Fitting a nanobody to the toxin RelE

How can a binder cover greasy side chains without stranding the charges beside them? That is the problem posed by this site on RelE, a bacterial addiction module toxin. Its strands and nearby loops mix valine and isoleucine with acidic, basic and neutral polar residues, and any polar group buried there needs a partner to make up for the water it loses. The binder is a nanobody of 115 residues. All structures and binding effects described here are predicted by computation, not measured.

The target sequence: MKYKIEITEDVKTDLSWFKAQERKEILTGIKEQLLHEPMKETRNRKKLRDNSVAPWELRLGKYRIFYQVDNDIVTVVVISVGMKKHNILYIRGKEIKI

The starting nanobody: EVQLVESGGGLVQAGESLRLSCAASGSTSNILNMGWYRQPPGKQREGVAAIFPGGSTNYAESVKGRFAISKANAKNTVYLQMNSLRPEDTAVYYCKVLRIRRDYWGQGTQVTVSS

The two are predicted to dock like this:
């Protein structure tokens, strides 16, 4: 089953903090990893405990993509995109604790 | 907490139209989408339409071209315009708000389409 991927205006803003090459890597990885079985835990897809960011995390190297799944309309909603630097998560240059 | 109140359901003839409304109240921040879901008699609940904060929409294939979702942001209200109704559209229709951690559901409104 193939999911529709919804990228919000907030995420477009998150992505603007990355270089064009990095944005392409992130978007490609989102399509490759989340089009199918976005709610199946794998090495790269993790269900998160309660937090202020999202219920799901996709790991693409240093990049972190936070998402929710509306399974009843077969849609992945990307909530935030950030990166890890020295084991600290940054979204739009701000340190975020999960 | 979010409370959702649906209205606009009823009995109609095939080919007619209905408009459903869903008013959201309470804590309405961090909404990822608002949408309509339906449970036909004896079947599993299924998605119908959703609208996202940026205005994009998503529809089930079975309703594309017949149903239209819209939102009145100032009223925290989402609408489902249902045109060219068919007997297979008969279901309890639920409004849902998806937030980051959980979803919230209305109590449902019955739509019955007679042939």
């Amino acid at each position: 089953m193939k999911y529709k991927i919804e990228i919000t205006e907030d995420v477009k803003t998150d992505l603007s903090w990355f270089k064009a090459q990095e944005r392409k890597e992130i978007l490609t990885g989102i399509k490759e990893q989340l089009l199918h079985e976005p709610m199946k835990e794998t090495r790269n897809r993790k269900k998160l405990r309660d937090n202020s960011v999202a219920p799901w995390e996709l790991r693409l190297g240093k990049y972190r993509i936070f998402y929710q799944v509306d399974n009843d309309i077969v849609t992945v909603v990307v909530i935030s995109v950030g990166m890890k630097k020295h084991n600290i998560l940054y979204i739009r240059g701000k340190e975020i604790k999960i | 907490e979010v409370q959702l109140v649906e209205s606009g359901g009823g009995l109609v003839q095939a080919g007619e139209s209905l408009r459903l409304s869903c008013a959201a109240s309470g804590s309405t921040s961090n909404i990822l989408n608002m949408g309509w879901y339906r449970q036909p008699p004896g079947k599993q609940r299924e998605g119908v339409a959703a609208i996202f904060p940026g205005g994009s929409t998503n529809y089930a294939e079975s309703v594309k071209g017949r149903f239209a979702i819209s939102k009145a942001n100032a009223k925290n209200t989402v609408y489902l315009q249902m045109n060219s109704l068919r007997p297979e559209d008969t279901a309890v229709y639920y409004c849902k708000v998806l937030r980051i951690r959980r979803d919230y559901w209305g109590q449902g409104t019955q739509v019955t389409v007679s042939s």

Residues are numbered sequentially along each chain, not by an antibody scheme. Replacements are always in the binder. Each variant is made from the best design so far and compared with it, and its replacements carry forward only if it takes that design's place.

In the starting design, binder L32 in CDR1 rests against the target's Q68, V77 and I79, and binder K96 in CDR3 forms a salt bridge with target D70. What happens with L32N and K96R? Predicted affinity is much lower, and the model cannot place the variant reliably. A polar amide probably makes a poor cover for valine and isoleucine, though the bulkier arginine could also be responsible.

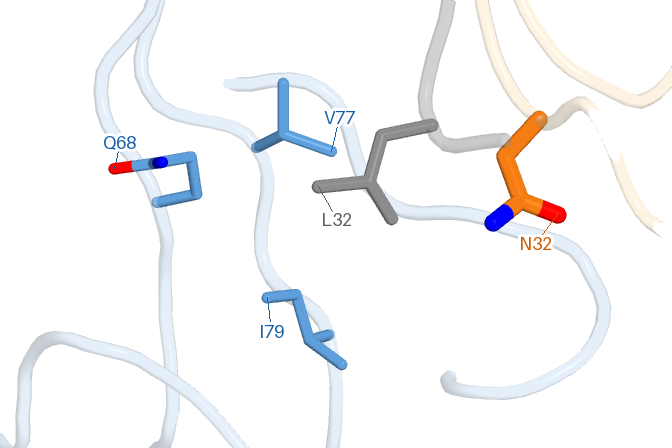
L32N laid onto the earlier design's pose near target Q68, V77 and I79, with the old side chain gray, the new one orange and target residues blue. Only one of the repeated predictions is pictured each time, with dashes for its possible hydrogen bonds; the text follows the consensus of the predictions, so the two can differ.

Binder F52 in CDR2 lies against target E6 and T75, while binder I100 in CDR3 touches target I79. How do F52Y and I100L fare? Together they are predicted to weaken binding greatly, leaving no dependable pose. One adds a hydroxyl and the other moves a branch, so at least one of these sites may be sensitive to small differences.

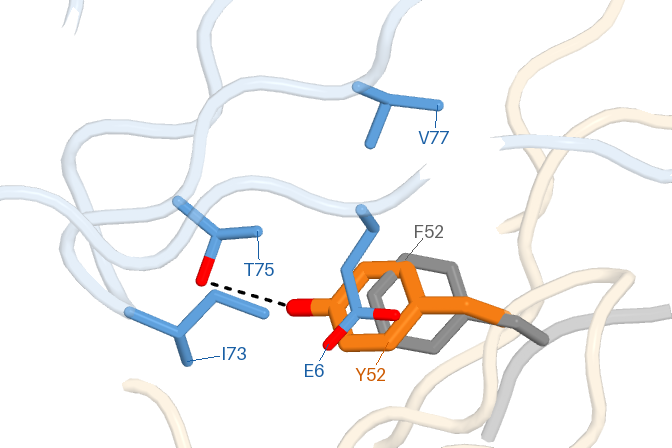
F52Y with target E6, I73, T75 and V77.

What about S56R and L98I, where the CDR2 serine hydrogen-bonds to target E6 and the CDR3 leucine contacts target Q68 and D70? Again predicted affinity falls steeply, and the binder's position becomes uncertain. Arginine suits glutamate in charge but may be too long for a bond that serine makes at close range. The isoleucine's share of the loss is unknown.

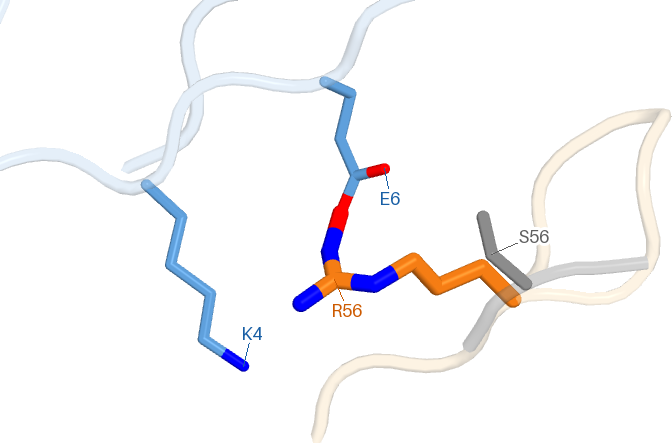
S56R with target K4 and E6.

Neither binder S29 in CDR1 nor binder G54 in CDR2 has a lasting contact with the target. What do S29G and G54L do? They are predicted to strengthen binding, and this variant becomes the best design so far. G29 stays out of contact, but L54 reaches target I7, T8 and E9. Binder A50 and N58 also meet target I73, which binder Y37 leaves. The extra surface covered by leucine is a plausible reason, although the two replacements are not tested separately.

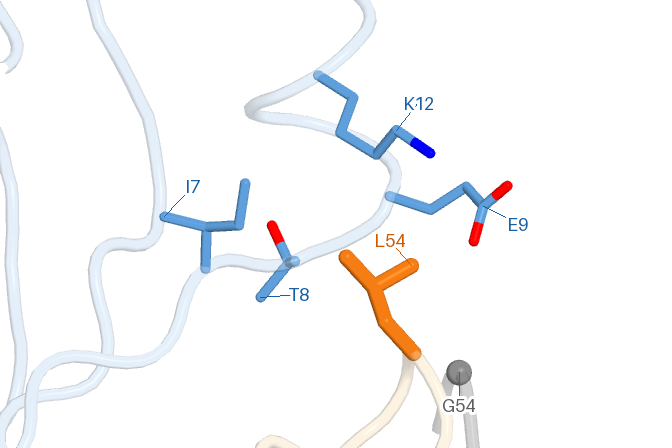
G54L with target I7, T8, E9 and K12.

Binder R101 in CDR3 now lies against target D50 and P55, forms a salt bridge with that aspartate and hydrogen-bonds to the backbone of target A54. What is the effect of R101G alone? Predicted affinity is lower. The glycine makes only a backbone hydrogen bond to target Q68. Arginine's length and its several hydrogen-bond donors probably let it hold a target loop that glycine cannot reach.

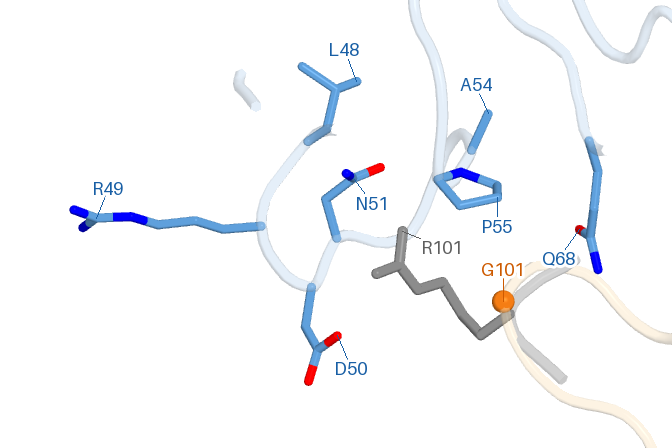
R101G with target L48, R49, D50, N51, A54, P55 and Q68.

Suppose F52Y, S56Y and R101H come together. Binder F52 touches target E6, T75 and V77, binder S56 bonds to target E6, and binder R101 holds the loop around target D50. What follows? Binding is predicted to weaken sharply, with no trustworthy arrangement of the two chains. Two tyrosines may crowd E6, and histidine is shorter than arginine and usually uncharged, but these effects cannot be separated.

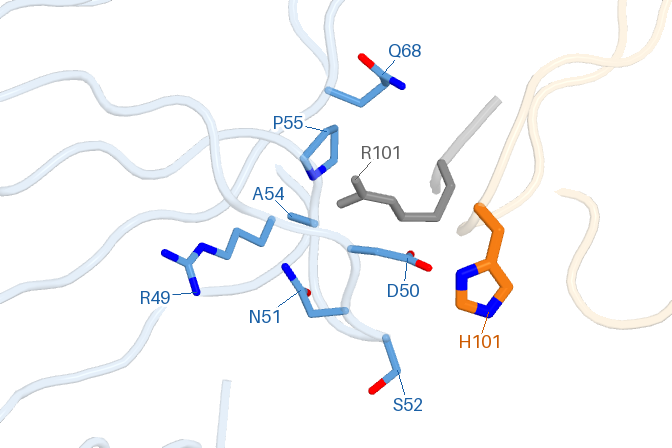
R101H laid onto the earlier design's pose near target R49, D50, N51, A54 and P55.

Binder L54 covers target I7, T8 and E9. How does L54I compare? This single replacement is predicted to weaken binding. Isoleucine touches the same three residues, while binder A50 loses target I73, so the contacts offer little explanation. Branching closer to the backbone may suit this turn of CDR2 less well.

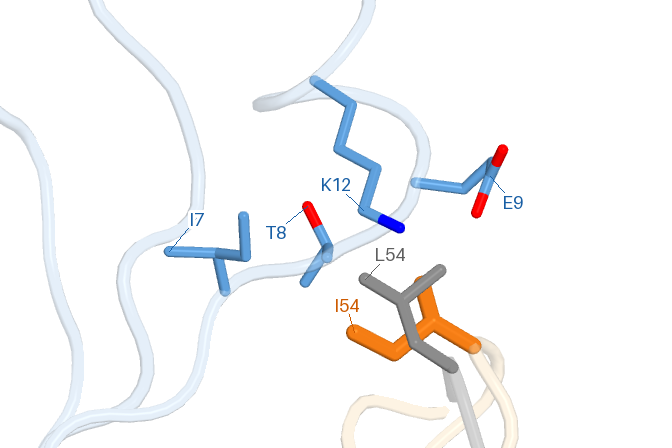
L54I with target I7, T8, E9 and K12.

What comes of N33R and R101V, given that binder N33 in CDR1 hydrogen-bonds to target D70 and binder R101 engages target D50, A54 and P55? Predicted affinity is far lower, and no convincing complex emerges. Valine cannot supply arginine's polar bonds, which fits the glycine result. The new arginine may also crowd D70, already paired with binder K96.

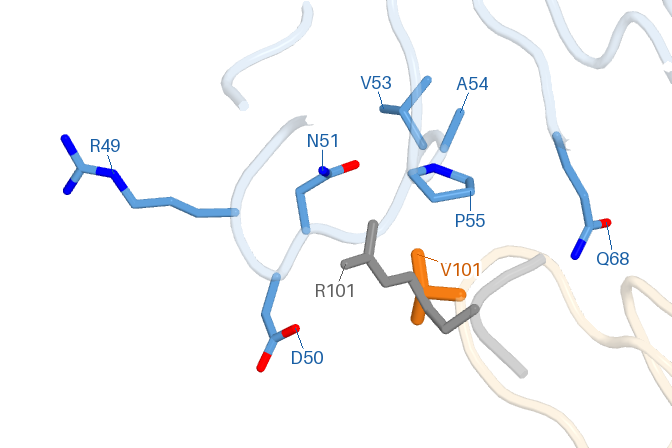
R101V with target R49, D50, N51, A54 and P55.

Binder P53 in CDR2 only grazes target T8. What does P53Q change? Predicted affinity is higher, and the replacement carries forward. Glutamine settles against target T8 and hydrogen-bonds to the backbone of target E9. Elsewhere, binder R101 gains a bond to the backbone of target N51, and binder L32 loses target Q68. The benefit probably comes from an amide that reaches exposed backbone, which proline's ring cannot do.

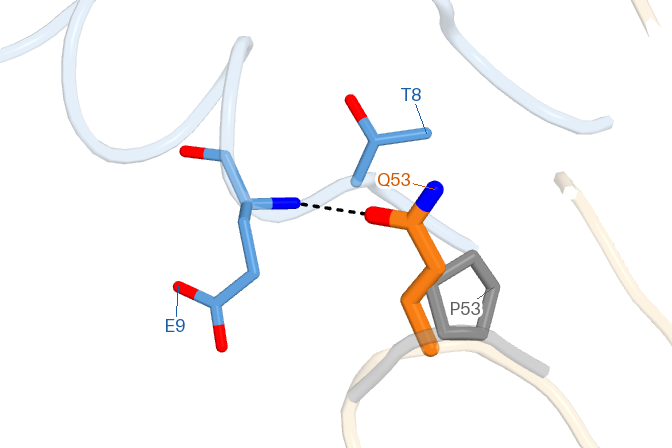
P53Q with target T8 and E9.

Binder L54 now touches target I7, E9 and K12, while binder L98 only brushes target Q68 and D70. Where do L54I and L98Q lead? The pair is predicted to weaken binding. I54 keeps only target E9, and Q98 makes faint contact with target Q68, D70 and V77. Isoleucine's reduced coverage is a likely contributor, given its earlier result alone.

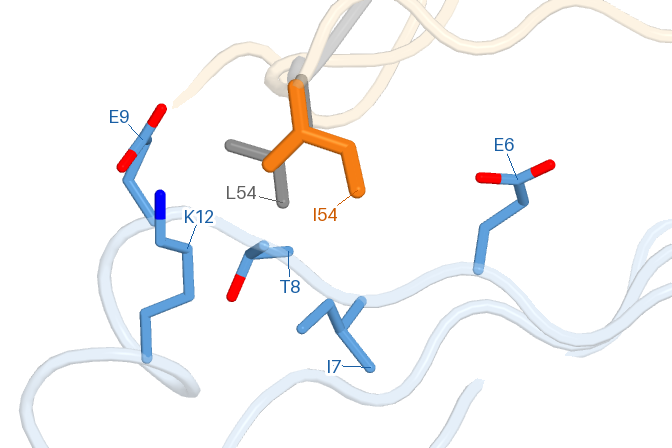
L54I with target E6, I7, T8, E9 and K12.

Binder S56 hydrogen-bonds to target E6, and binder R99 in CDR3 bonds through its backbone to target Q68. What should we expect from S56N and R99K? They are predicted to strengthen binding, and both are kept. Each bond survives, and N56 also lies against the glutamate. That closer fit may explain the gain, since a backbone bond depends little on the side chain, but lysine could contribute too.

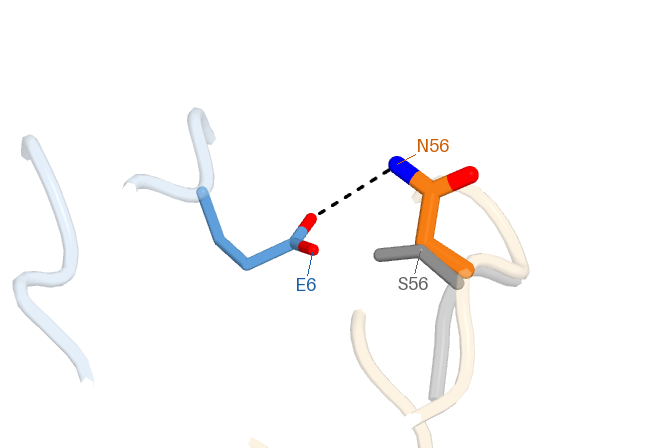
S56N with target E6.

Binder K96 now bridges to both D70 and D72 of the target, and binder I100 still meets target I79. How does a variant with K96Y and I100L behave? Its predicted affinity is much lower, and its placement is unreliable. Tyrosine removes a positive charge from beside two aspartates, a likely cost. However, I100L also appeared in an earlier large loss and may matter as much.

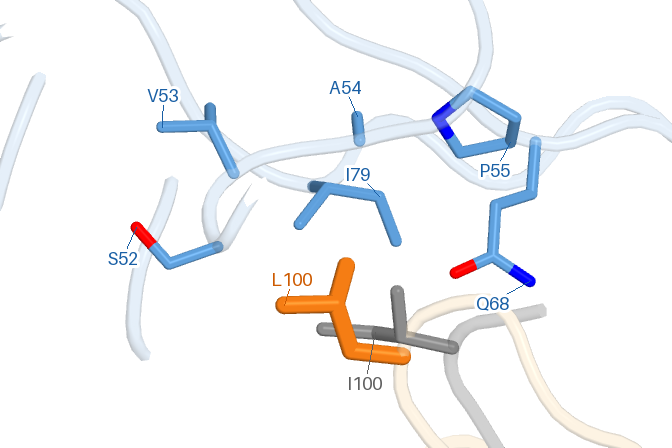
I100L with target S52, V53, A54, P55, Q68 and I79.

What happens when F52I and L54F move an aromatic ring along CDR2? Beforehand, binder F52 spans target E6, I73, T75 and V77, and binder L54 meets target I7, E9 and K12. The change is predicted to weaken binding severely, and the model finds no settled fit. Isoleucine may cover the strands less well than a flat ring, or phenylalanine may be too large at 54.

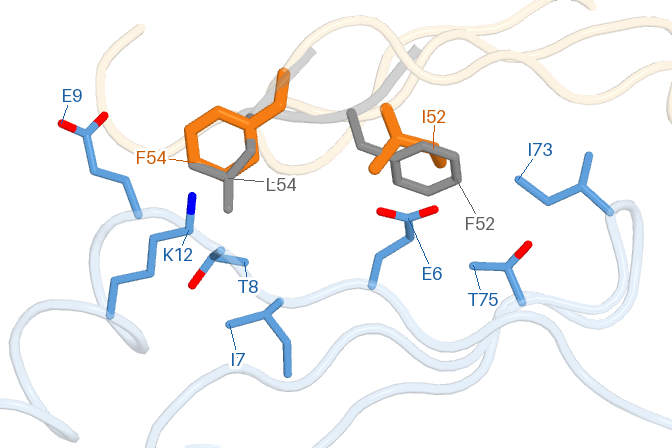
L54F and F52I with target E6, I7, T8, E9, K12, I73 and T75.

Binder Q53 contacts target T8 and the backbone of target E9, and binder I100 contacts target I79. What is the result of Q53H and I100N? Predicted affinity drops a long way, with no clear pose to inspect. Histidine may miss the backbone bond, and asparagine would put a polar group against hydrocarbon. Either could account for the loss.

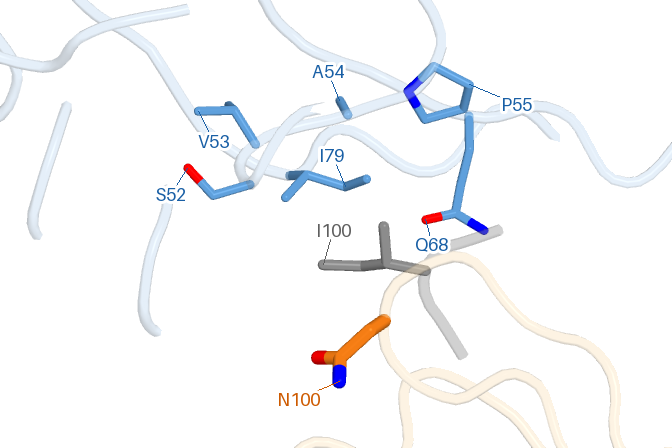
I100N with target S52, V53, A54, P55, Q68 and I79.

Consider F52G, Q53K and N58S, all in CDR2. Binder F52 covers target E6, I73, T75 and V77, and binder Q53 meets target T8 and E9. Binder N58 touches target K4 and hydrogen-bonds to target T75 and the backbone of target I73. How does the trio do? Binding is predicted to be far weaker, and the docking is uncertain. Removing the ring probably leaves a gap, though two polar anchors change at the same time.

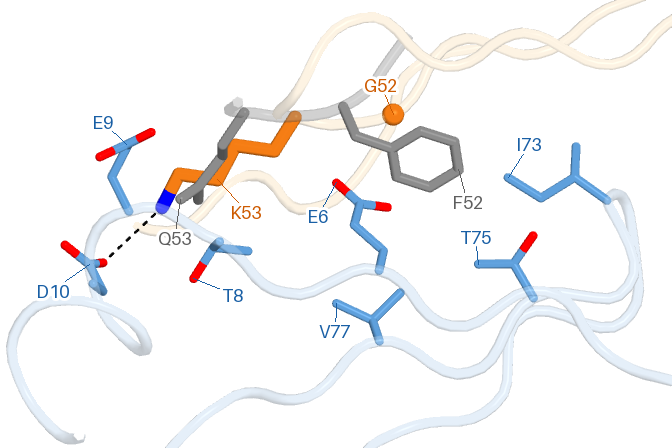
F52G and Q53K with target E6, T8, E9, I73, T75 and V77.

Binder N33 hydrogen-bonds to target D70, whereas binder T57 in CDR2 and R102 in CDR3 make no sustained contact. What do N33S, T57A and R102V bring? Predicted affinity is higher, making this the best design so far. None of the new residues holds a contact with the target. Binder Y37 moves against target D70, binder G47 makes a backbone bond with target D72, and binder A50 meets target I73, which binder Y37, F52 and N58 release. The interface seems to resettle, but the contacts do not show which replacement helps or why.

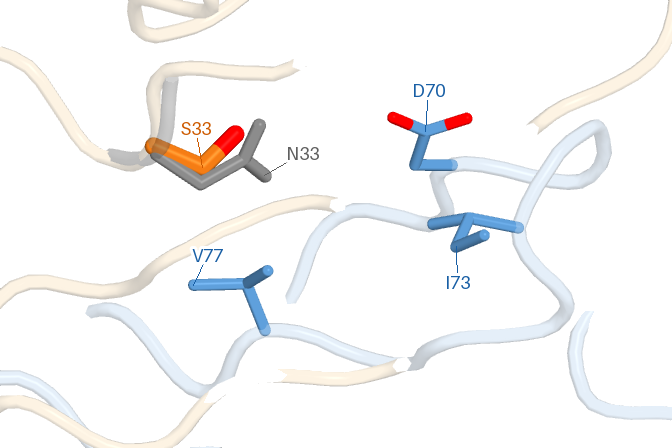
N33S with target D70, I73 and V77.

Binder I100 continues to lean on target I79. What does I100S do by itself? It is predicted to weaken binding greatly. Serine has no lasting contact, and binder L32 also loses target V77 and I79. Binder Q53 shifts from target T8 to E9, while binder L98 and R101 pick up target Q68 and V53 respectively. I100 and L32 seem to form one hydrophobic cluster that a small polar residue cannot sustain. Since I100L also appears only in large predicted losses, shape may matter as well.

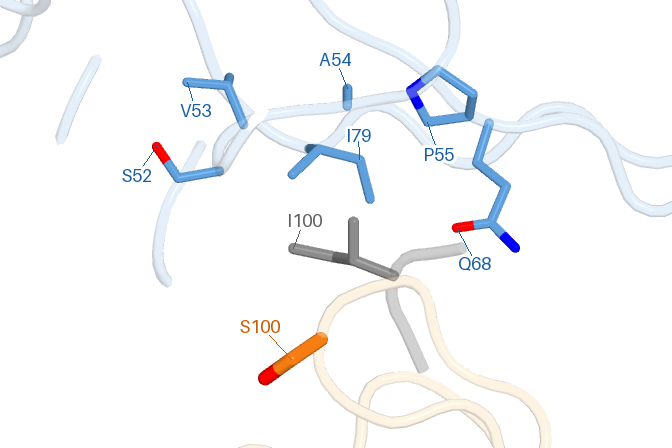
I100S with target S52, V53, A54, P55, Q68 and I79.

In CDR2, binder A50 sits against target I73, and binder Y59 just reaches the same residue. How do A50K and Y59R turn out? Predicted affinity is far lower. K50 keeps the I73 contact and forms a salt bridge with target D70, while R59 holds no contact. The binder shifts, however, and its framework residue Y37 loses target D70 and D72, including a hydrogen bond. Lysine probably displaces Y37, so a new salt bridge can cost more than it brings, although R59 is not ruled out.

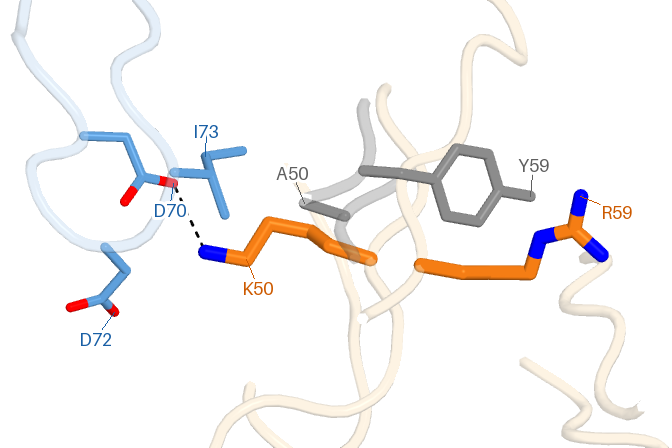
A50K and Y59R with target D70, D72 and I73.

Binder F52 touches target E6, T75 and V77, and binder N58 lies against target K4 while bonding to target T75. What happens with F52W and N58D? They are predicted to weaken binding. Tryptophan keeps the ring's contacts. Aspartate forms a salt bridge with target K4, but loses the T75 bond and sits near the like charge of target E6. Binder L54 gains target T8, while binder L32 loses target V77 and I79 and binder Y37 lies less closely against target D70. Repulsion, the larger ring or both may be unseating the interface.

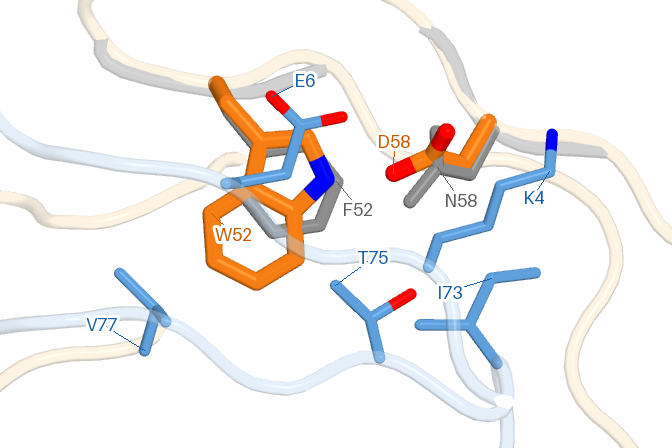
F52W and N58D with target K4, E6, I73, T75 and V77.

The best design overall carries S29G, N33S, P53Q, G54L, S56N, T57A, R99K and R102V. Its predicted affinity is far higher than that of the starting design, and its interface is modelled with confidence.

The final sequence: EVQLVESGGGLVQAGESLRLSCAASGSTGNILSMGWYRQPPGKQREGVAAIFQLGNANYAESVKGRFAISKANAKNTVYLQMNSLRPEDTAVYYCKVLKIRVDYWGQGTQVTVSS

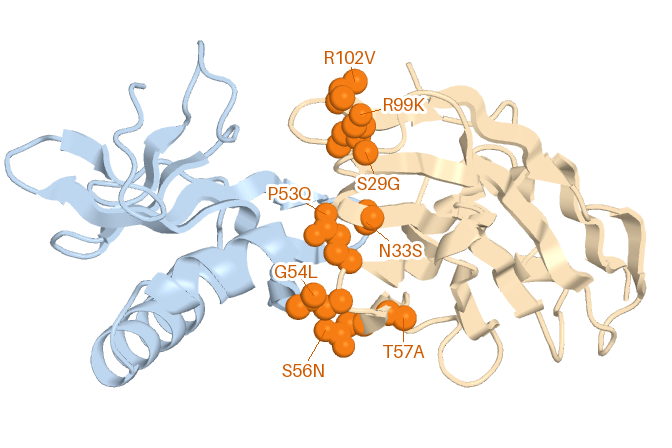
The whole final complex, with the target pale blue, the binder pale orange and side chains that differ from the start as orange spheres.

What, then, does this target want? The predictions favor hydrophobic cover for target V77 and I79 from binder L32 and I100, with phenylalanine at binder 52 across target E6, T75 and V77. Toward the helix, they favor leucine over isoleucine at binder 54 and glutamine at 53 to reach the backbone of target E9. Neutral amides at binder 56 and 58 suit the mixed charges around target E6 and K4.

Target D70 is served by the positive charge of binder K96 and the hydroxyl of Y37, with a small residue at binder 50 leaving room and G47 bonding to the backbone of target D72. Binder 101 is best left as arginine, which in the final model bonds to the backbone of target L48, R49, N51 and A54. The evidence is clearest at binder 53, 54, 100 and 101, where single replacements are tested. The predictions argue against shrinking 100 or 101 and, more tentatively, against polar residues in the hydrophobic cluster, an acid near target E6, and long charged side chains that gain a salt bridge by disturbing their neighbors.